Side-chain replacements in a minibinder against bacterial ribonuclease HII

The starting design was a helical minibinder of 65 residues, modelled with its second and third helices lying against bacterial ribonuclease HII. All structures, and all judgments of whether a replacement strengthened, weakened or maintained binding, came from computation rather than measurement.

Target sequence: MLTPLFTCEMTGEDNLVFERYLKRQGYDRIAGCDEVGRGPLAGPVVAAAVILPGDLCASQFIDSKQLSHKKRVELNLRLTEMGAHIGIGVVSQSKIDSLNILQASLLAMKRAVENLARPAPDYILVDGKFNVPLAIPQQALIKGESKSGSIAAASIVAKVARDQMMTELHDKFPQYNFIKNKGYPTREHREAIIKHGPCPLHRLSFKGVREHA

Starting design: MSEEDREDVEELIRELLEEVGSSEELEDLLDEAREMIDNVDMPLEEAKEFIREVVLAYLRMAASR

Co-folded model of the target and the binder:
């Protein structure tokens, strides 16, 4: 292999084109934002906001393809070691029930951005169709984790964070097997809800839960 | 961006698509690039460079599959 792991030369996948040109336009603190956990029947929705360090070569480690749990944890640690700024936003199942899943997701992303170390980002690249509800310049990118290294980093951070939360919640309610299903509506999880009824972590407004509340 | 400048960018995009071929993924990516050009009011020459770099990044990504 002729290309080193870190290089300033572009010799592979380039997922920082948007960030690079935003910097040329005078934006200095560009955050990528993504959420995870809209589909589960239990647990929170979790968002992350990530400001990558200003080195183009660092993005070559972020692979938006299928990643194992071990790989995601490794990449999450590398982001911290590289000096990325990370904010995490969490919206509980009860808040999801009182709002709705779309508004809960947007709130989680708002909290993630607000939880970044100061100063605030001056531009946000956010996954999906909708802007974060903040008055910061931004652009929503559909399938953004494949278009932006900052969004890809945020997706990894959010996934690792939510998976860890669900693992901890499994210890409290092992009958639902959250450590394996992460709250998603697998056959096993649905059968557990029928057998045991929902627990306090279940989203009572969701189909598949409310029928058994 | 002026109407003339926008036409220059669109002409560049058509030339690039003729040369490299279009796909749903590439056209979607170019739509995002157009939006960013407008959102940050990118100067014409930088917008053209940006469009070329977006297409190049796409080609690198496609080749690595």
């Amino acid at each position: 292999m002729l290309t080193p792991l870190f290089t300033c030369e572009m010799t592979g996948e380039d997922n920082l084109v948007f960030e690079r040109y935003l910097k040329r336009q005078g934006y200095d603190r560009i955050a990528g934002c993504d959420e995870v956990g809209r589909g589960p029947l239990a647990g929170p929705v979790v968002a992350a906001a990530v400001i990558l360090p200003g080195d183009l070569c660092a993005s070559q480690f972020i692979d938006s393809k299928q990643l194992s749990h071990k790989k995601r944890v490794e990449l999450n640690l590398r982001l911290t070691e590289m000096g990325a700024h990370i904010g995490i936003g969490v919206v509980s199942q009860s808040k999801i029930d009182s709002l709705n899943i779309l508004q809960a997701s947007l709130l989680a992303m708002k909290r993630a951005v607000e939880n970044l170390a100061r100063p605030a980002p001056d531009y946000i690249l956010v996954d999906g169709k909708f802007n974060v509800p903040l008055a910061i310049p931004q652009q929503a990118l559909i399938k953004g984790e494949s278009k932006s290294g900052s969004i890809a980093a945020a997706s990894i951070v959010a996934k690792v964070a939510r998976d860890q939360m669900m693992t901890e919640l499994h210890d409290k309610f092992p009958q639902y097997n959250f450590i394996k299903n992460k709250g998603y509506p697998t056959r096993e999880h649905r059968e557990a809800i029928i057998k045991h009824g929902p627990c306090p972590l279940h989203r009572l407004s969701f189909k598949g839960v409310r029928e058994h509340a | 961006m002026s109407e003339e400048d926008r036409e220059d960018v669109e002409e560049l995009i058509r030339e690039l698509l003729e040369e490299v071929g279009s796909s749903e993924e590439l056209e979607d990516l170019l739509d995002e690039a157009r939006e960013m050009i407008d959102n940050v009011d990118m100067p014409l020459e930088e917008a053209k460079e940006f469009i070329r770099e977006v297409v190049l990044a796409y080609l690198r990504m496609a080749a690595s599959r």

At the center of the interface, binder L29, M36 and F50 gathered around target F18, with F50 also reaching V17 and Y21 on the same target helix. On one flank, binder D28 and E32 formed salt bridges with target K147, while E32, M36 and N39 hydrogen-bonded to Q139 on a target strand. On the other, binder E46, E49 and E53 faced target R20 and R24. Each mutant was made from, and compared with, the best design so far, called the parent sequence.

1. F50I was computed to be unfavorable. In the parent sequence, this phenylalanine of helix 3 rested against target V17, F18 and Y21. Isoleucine kept no steady contact with the target, and the binder adopted a different pose, suggesting that a shorter, branched side chain could not cover the same surface as the ring.

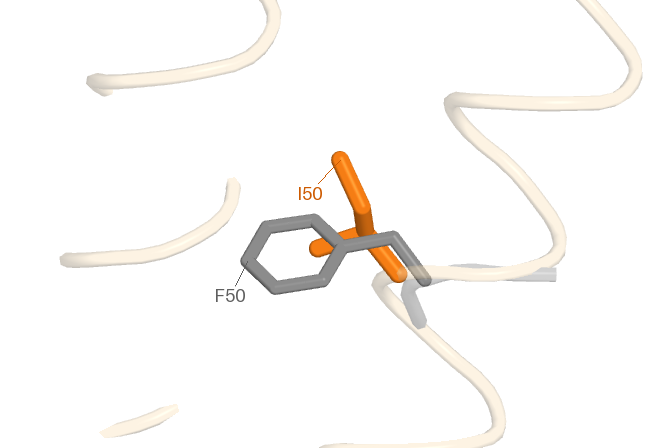
F50I, with the old binder laid onto the new pose, the old side chain gray and the new one orange; target residues, blue in close-ups, are here too distant to be drawn. Dashes in these pictures mark polar contacts in a single prediction; only those that persist from model to model count as bonds in the text.

2. N39L+F50V gave a large predicted loss. Binder N39 had hydrogen-bonded to target Q139 and F50 had covered the patch around target F18, but the mutant could not be placed reliably. Leucine has no side-chain hydrogen-bonding group and valine is much smaller than phenylalanine, so either replacement could have been responsible.

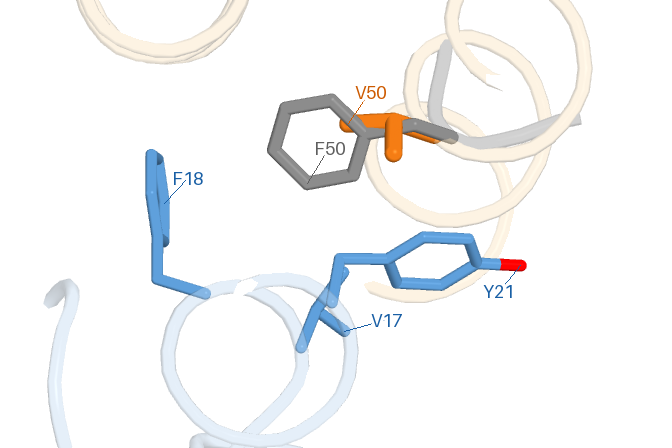
F50V beside target V17, F18 and Y21, with the mutant laid onto the parent pose.

3. The calculation strongly disfavored V40R. The valine, near the end of helix 2, had nestled among target Q25, Y27 and Y123, and no dependable binding arrangement emerged with arginine. A long, charged side chain was probably difficult to accommodate against the two tyrosines.

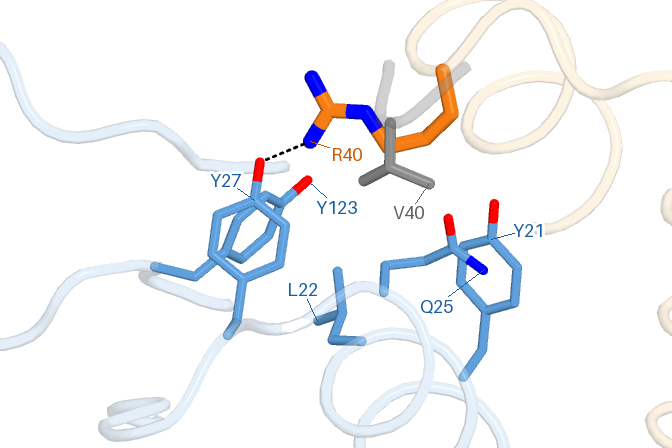
V40R among target Y21, L22, Q25, Y27 and Y123.

4. The F50L mutant was predicted to bind far more weakly. Its position on the target was uncertain, so the former contacts with target V17, F18 and Y21 could not be followed. Since leucine, like isoleucine, is hydrophobic, the site seemed to require the size or flat shape of the ring as well.

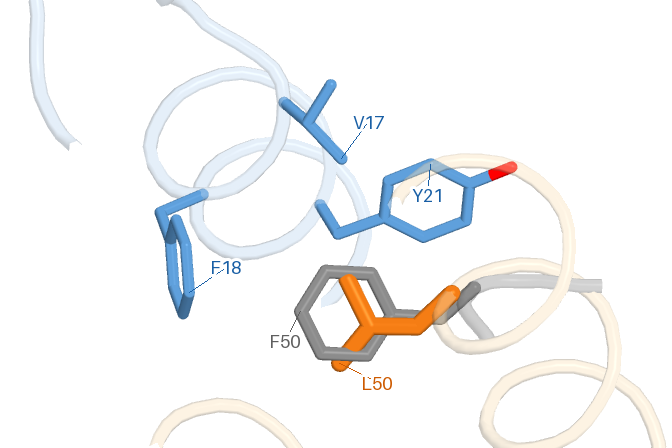
F50L superimposed on the parent pose, with target V17, F18 and Y21.

5. L29A+E32D was predicted to be very harmful. Binder L29 had lain against target F18 and K147, while E32 had touched F18 and L141, hydrogen-bonded to Q139 and the I142 backbone, and paired with K147. No trustworthy complex was obtained. Both replacements shortened a side chain while keeping its chemical class, which pointed to lost reach, although their effects were not separated.

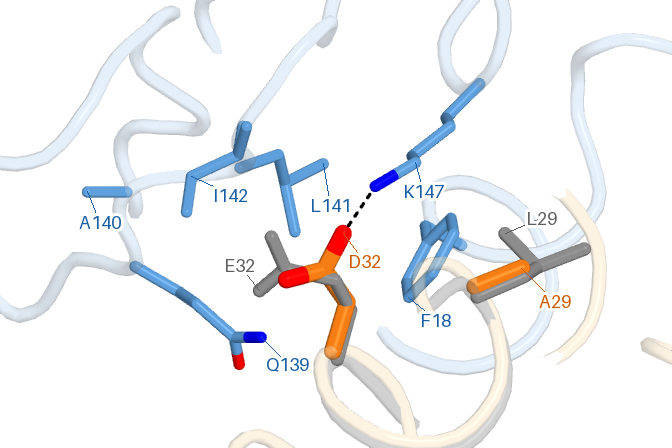
L29A+E32D with target F18, Q139, A140, L141, I142 and K147.

6. A large predicted loss followed N39Y. The hydrogen bond from binder N39 to target Q139 gave way to an unresolved pose. Tyrosine can also form hydrogen bonds, but its hydroxyl lies beyond a bulky ring and probably could not stand in for the compact amide.

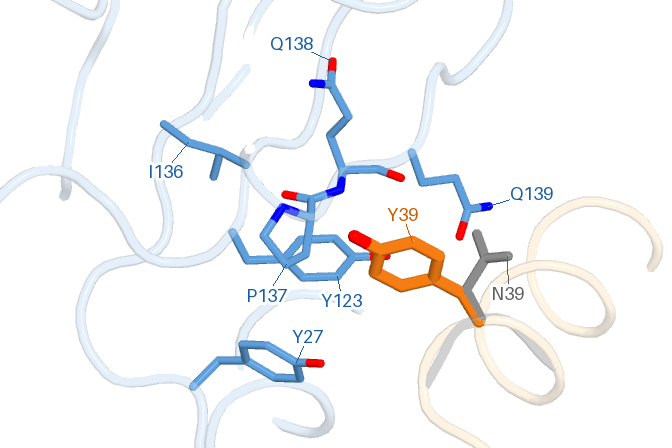
N39Y laid onto the parent pose, near target Y27, Y123, Q138 and Q139.

7. D28E+E32K was computed to be highly unfavorable. Both original residues had formed salt bridges with target K147, and the mutant had no well-defined placement. A lysine at binder position 32 would be expected to repel K147 and disturb the neighboring hydrogen bonds, but a contribution from D28E could not be excluded.

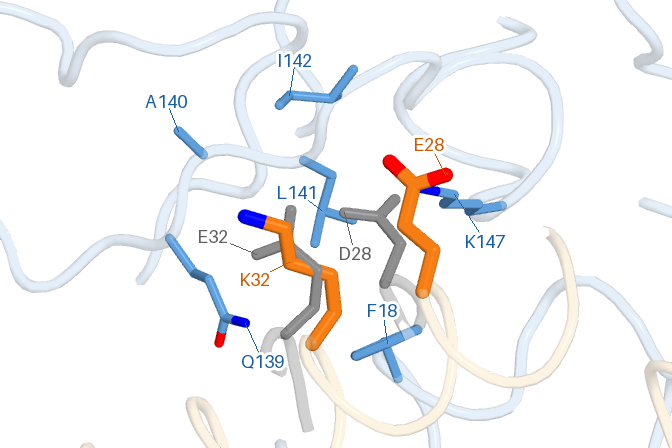
D28E+E32K with target F18, Q139, L141, I142 and K147.

8. E35S was disfavored by the calculation. The glutamate on helix 2 had leaned against target Q139, which serine only grazed. The pose shifted: binder E32 lost a hydrogen bond to Q139 and V40 exchanged target Q25 and Y27 for Y21, while binder M36 and M42 gained contacts with target Y123 and Y21, respectively. The new contacts apparently did not compensate for those lost.

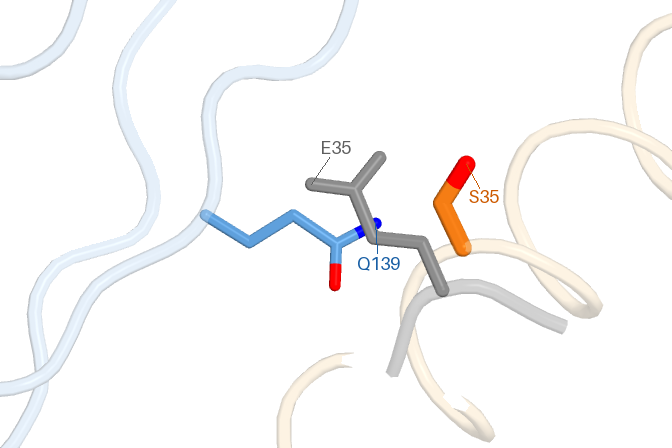
E35S next to target Q139.

9. With A57G, binding was predicted to be much weaker. The alanine had made only marginal contact with target D14 and V17, yet the mutant could not be positioned with confidence. The contacts did not explain so large an effect; glycine may have destabilized helix 3 by making its backbone more flexible.

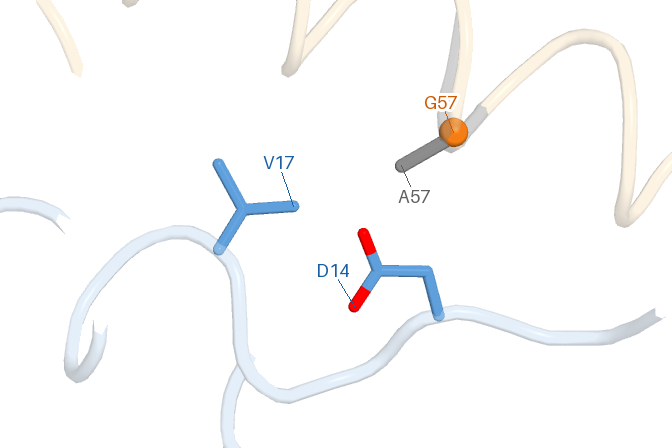
A57G overlaid on the parent pose, with target D14 and V17.

10. M42L was predicted to be harmless, though no improvement, and was not retained. In the loop between helices 2 and 3, leucine kept the methionine's contact with target Q25 and added Y21. The salt bridge from binder E46 to target R24 was replaced by one from E53, binder V54 met target V17, and binder V40 left target Y27 and Y123. These changes appeared to offset one another.

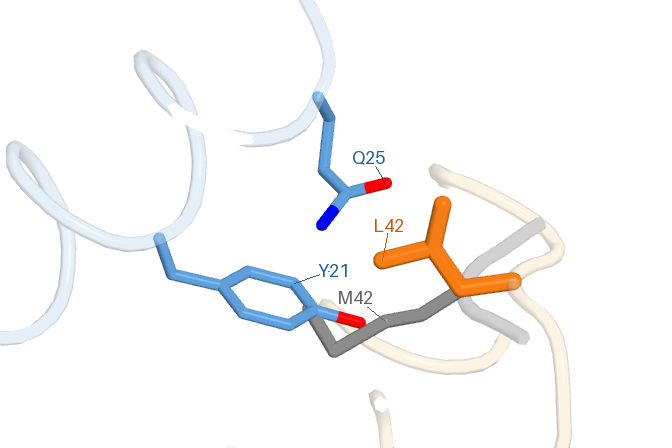
M42L with target Y21 and Q25.

11. E35H was computed to be roughly neutral, leaving the parent sequence in place. Histidine only brushed target Q139, where glutamate had rested. Binder V40 lost target Q25, Y27 and Y123, but binder M42 gained a contact and E46 a hydrogen bond with target Y21, and binder E53 paired with target R24. Serine had loosened the same Q139 contact, so that contact alone did not explain the differing outcomes.

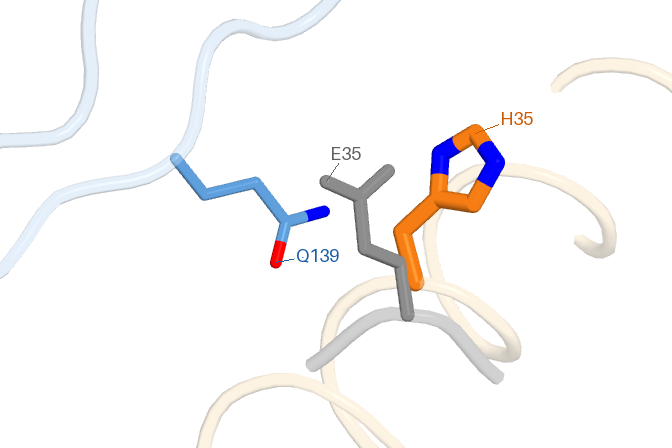
E35H next to target Q139.

12. N39H was strongly disfavored by the calculation. Where asparagine had hydrogen-bonded to target Q139, histidine left the complex poorly defined. Taken with the tyrosine and leucine mutants, this suggested that binder position 39 depended on the size and geometry of the amide, and that polarity alone was insufficient.

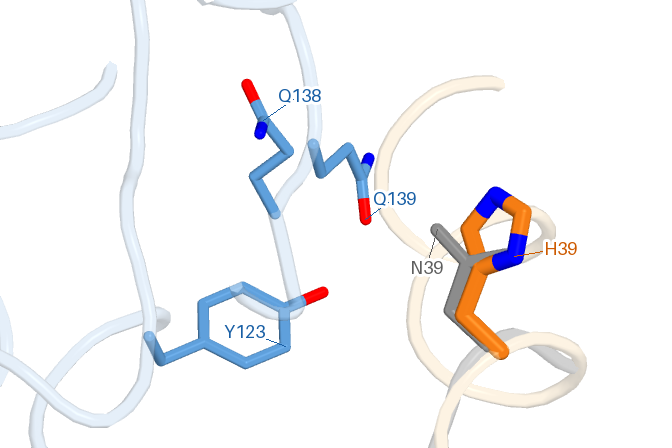
N39H laid onto the parent pose, with target Y123, Q138 and Q139.

13. F50I+A57N produced a predicted loss. It removed the ring that had covered target V17, F18 and Y21 and altered the alanine at the fringe of D14 and V17, and no reliable placement resulted. F50I had been unfavorable by itself, and adding asparagine at binder position 57 did not rescue it.

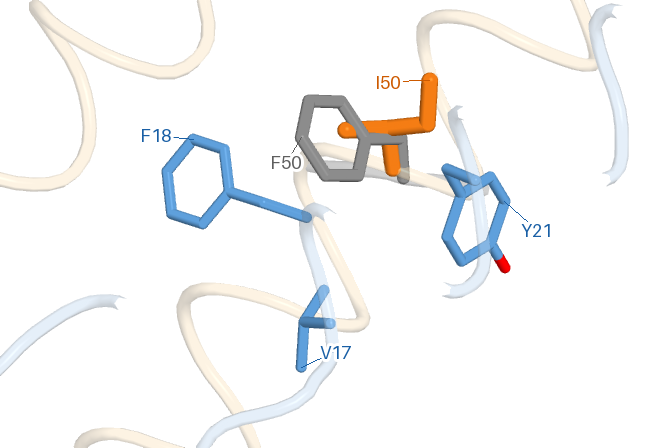
F50I in the double mutant, superimposed on the parent pose, with target V17, F18 and Y21.

14. The R60H mutant was predicted to bind more weakly. Arginine, late in helix 3, had skimmed target G12 and D14, and histidine made similarly faint contact with these and E13. Elsewhere, binder E46 lost its salt bridge to target R24. Removing a positive charge near an acidic target loop may have mattered, but the direct contacts offered little explanation.

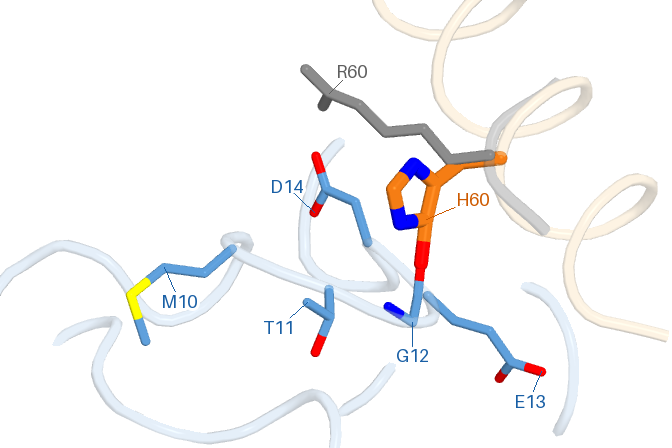
R60H beside target M10, T11, G12, E13 and D14.

15. D28S gave a large predicted gain, and this mutant became the parent sequence. On helix 2, the aspartate's salt bridge with target K147 became a hydrogen bond from serine. That exchange did not obviously account for the size of the gain. Because binder E32 already paired with K147, a small neutral partner may have served the lysine with less crowding of negative charge and a lower cost of shedding water.

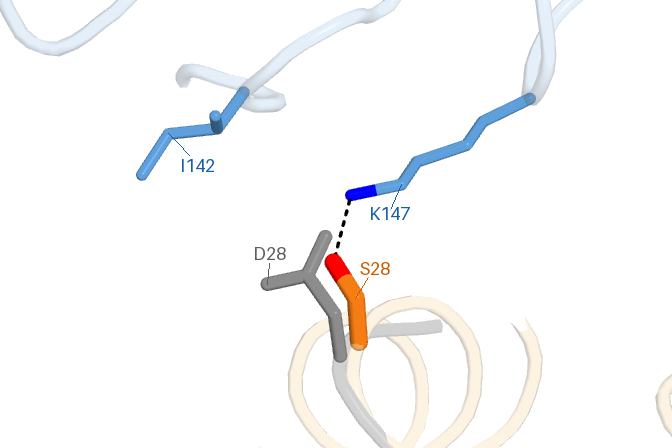
D28S with target I142 and K147.

16. L29F+E46V, added to D28S, was strongly favored by the calculation and was carried into the parent sequence. Phenylalanine met target F18 and K147, as leucine had. Valine kept the glutamate's contact with target Y21 but gave up R24, including the salt bridge. Binder V54 also reached target V17, while binder E32 withdrew from target F18. Better nonpolar coverage of the target helix was a plausible cause, but neither replacement was tested alone.

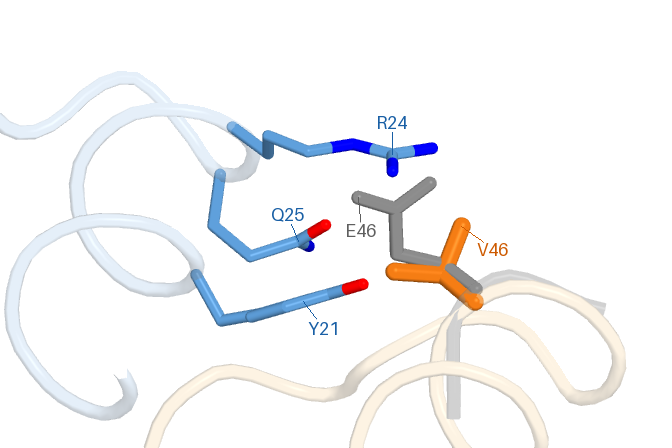
E46V with target Y21, R24 and Q25.

17. In this new parent sequence, V40M was computed to be highly unfavorable. Methionine retained target Q25 and Y27 but traded Y123 for Y21. Binder E49 lost target Y21 and R24, and binder F50 lost target V17, although binder E32, E53 and A57 gained contacts with target F18, R24 and V17, respectively. As with arginine, a longer side chain seemed to fit poorly, here perhaps by altering how helix 3 sat.

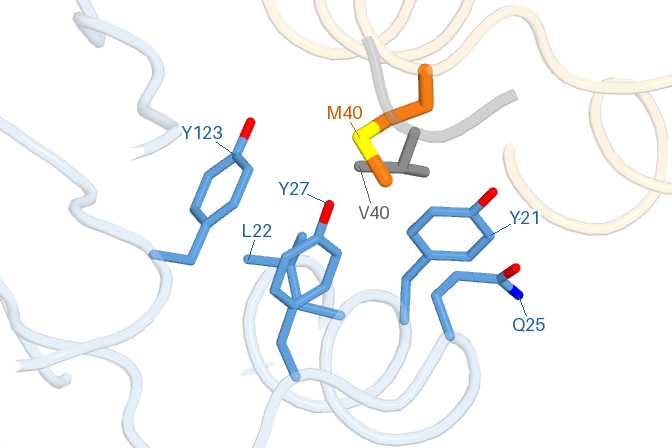
V40M among target Y21, L22, Q25, Y27 and Y123.

18. F50Y was predicted to be very harmful. Phenylalanine had still covered target V17, F18 and Y21, whereas the tyrosine mutant had no dependable pose. The added hydroxyl may have lacked room or a hydrogen-bonding partner in this nonpolar patch, so an aromatic ring was apparently not sufficient either.

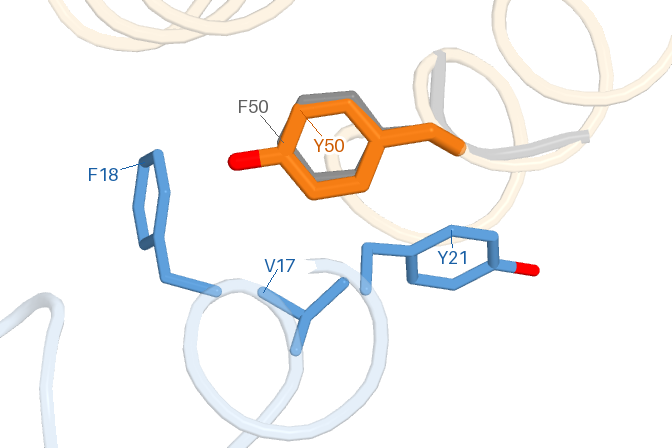
F50Y overlaid on the parent pose, with target V17, F18 and Y21.

The best design overall was D28S+L29F+E46V. It was predicted to bind far more tightly than the starting design, and its interface was modelled with confidence.

Final design: MSEEDREDVEELIRELLEEVGSSEELESFLDEAREMIDNVDMPLEVAKEFIREVVLAYLRMAASR

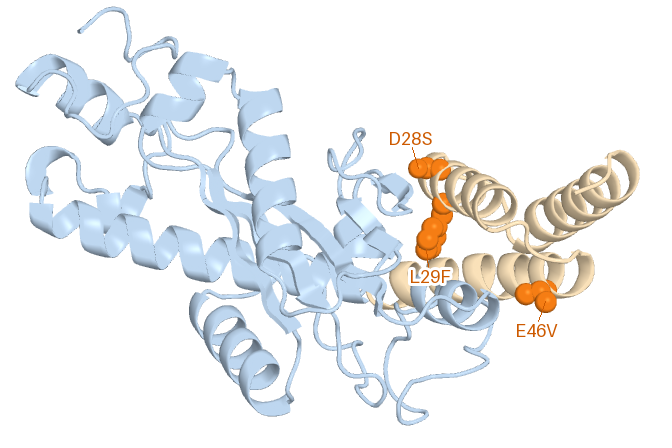
The whole final complex, with the target pale blue, the binder pale orange and the side chains of D28S+L29F+E46V as orange spheres.

The predictions favored a binder that covered target V17, F18, Y21 and L22 with closely fitting nonpolar side chains. Binder F50 was central and was preferred to every alternative tried, with M36 and V54 sharing the same surface. Phenylalanine at position 29 and valine at 46 were favored as a pair. At position 40, compact valine suited the site beside target Y27 and Y123 better than arginine or methionine.

On the polar flank, the calculation favored asparagine at binder position 39 for target Q139 and a small neutral serine at 28 for target K147. Glutamate at 32 linked target Q139, I142 and K147, although it was varied only in double mutants. Binder E49 and E53 supplied acidic partners for target R24 and R20, while leucine at binder position 42 and histidine at 35 were tolerated. The changes to avoid, as predicted, were aliphatic or hydroxyl-bearing side chains at 50, rings at 39, long side chains at 40, serine at 35, glycine at 57, histidine at 60 and, less certainly, shortening or reversing the charge of E32.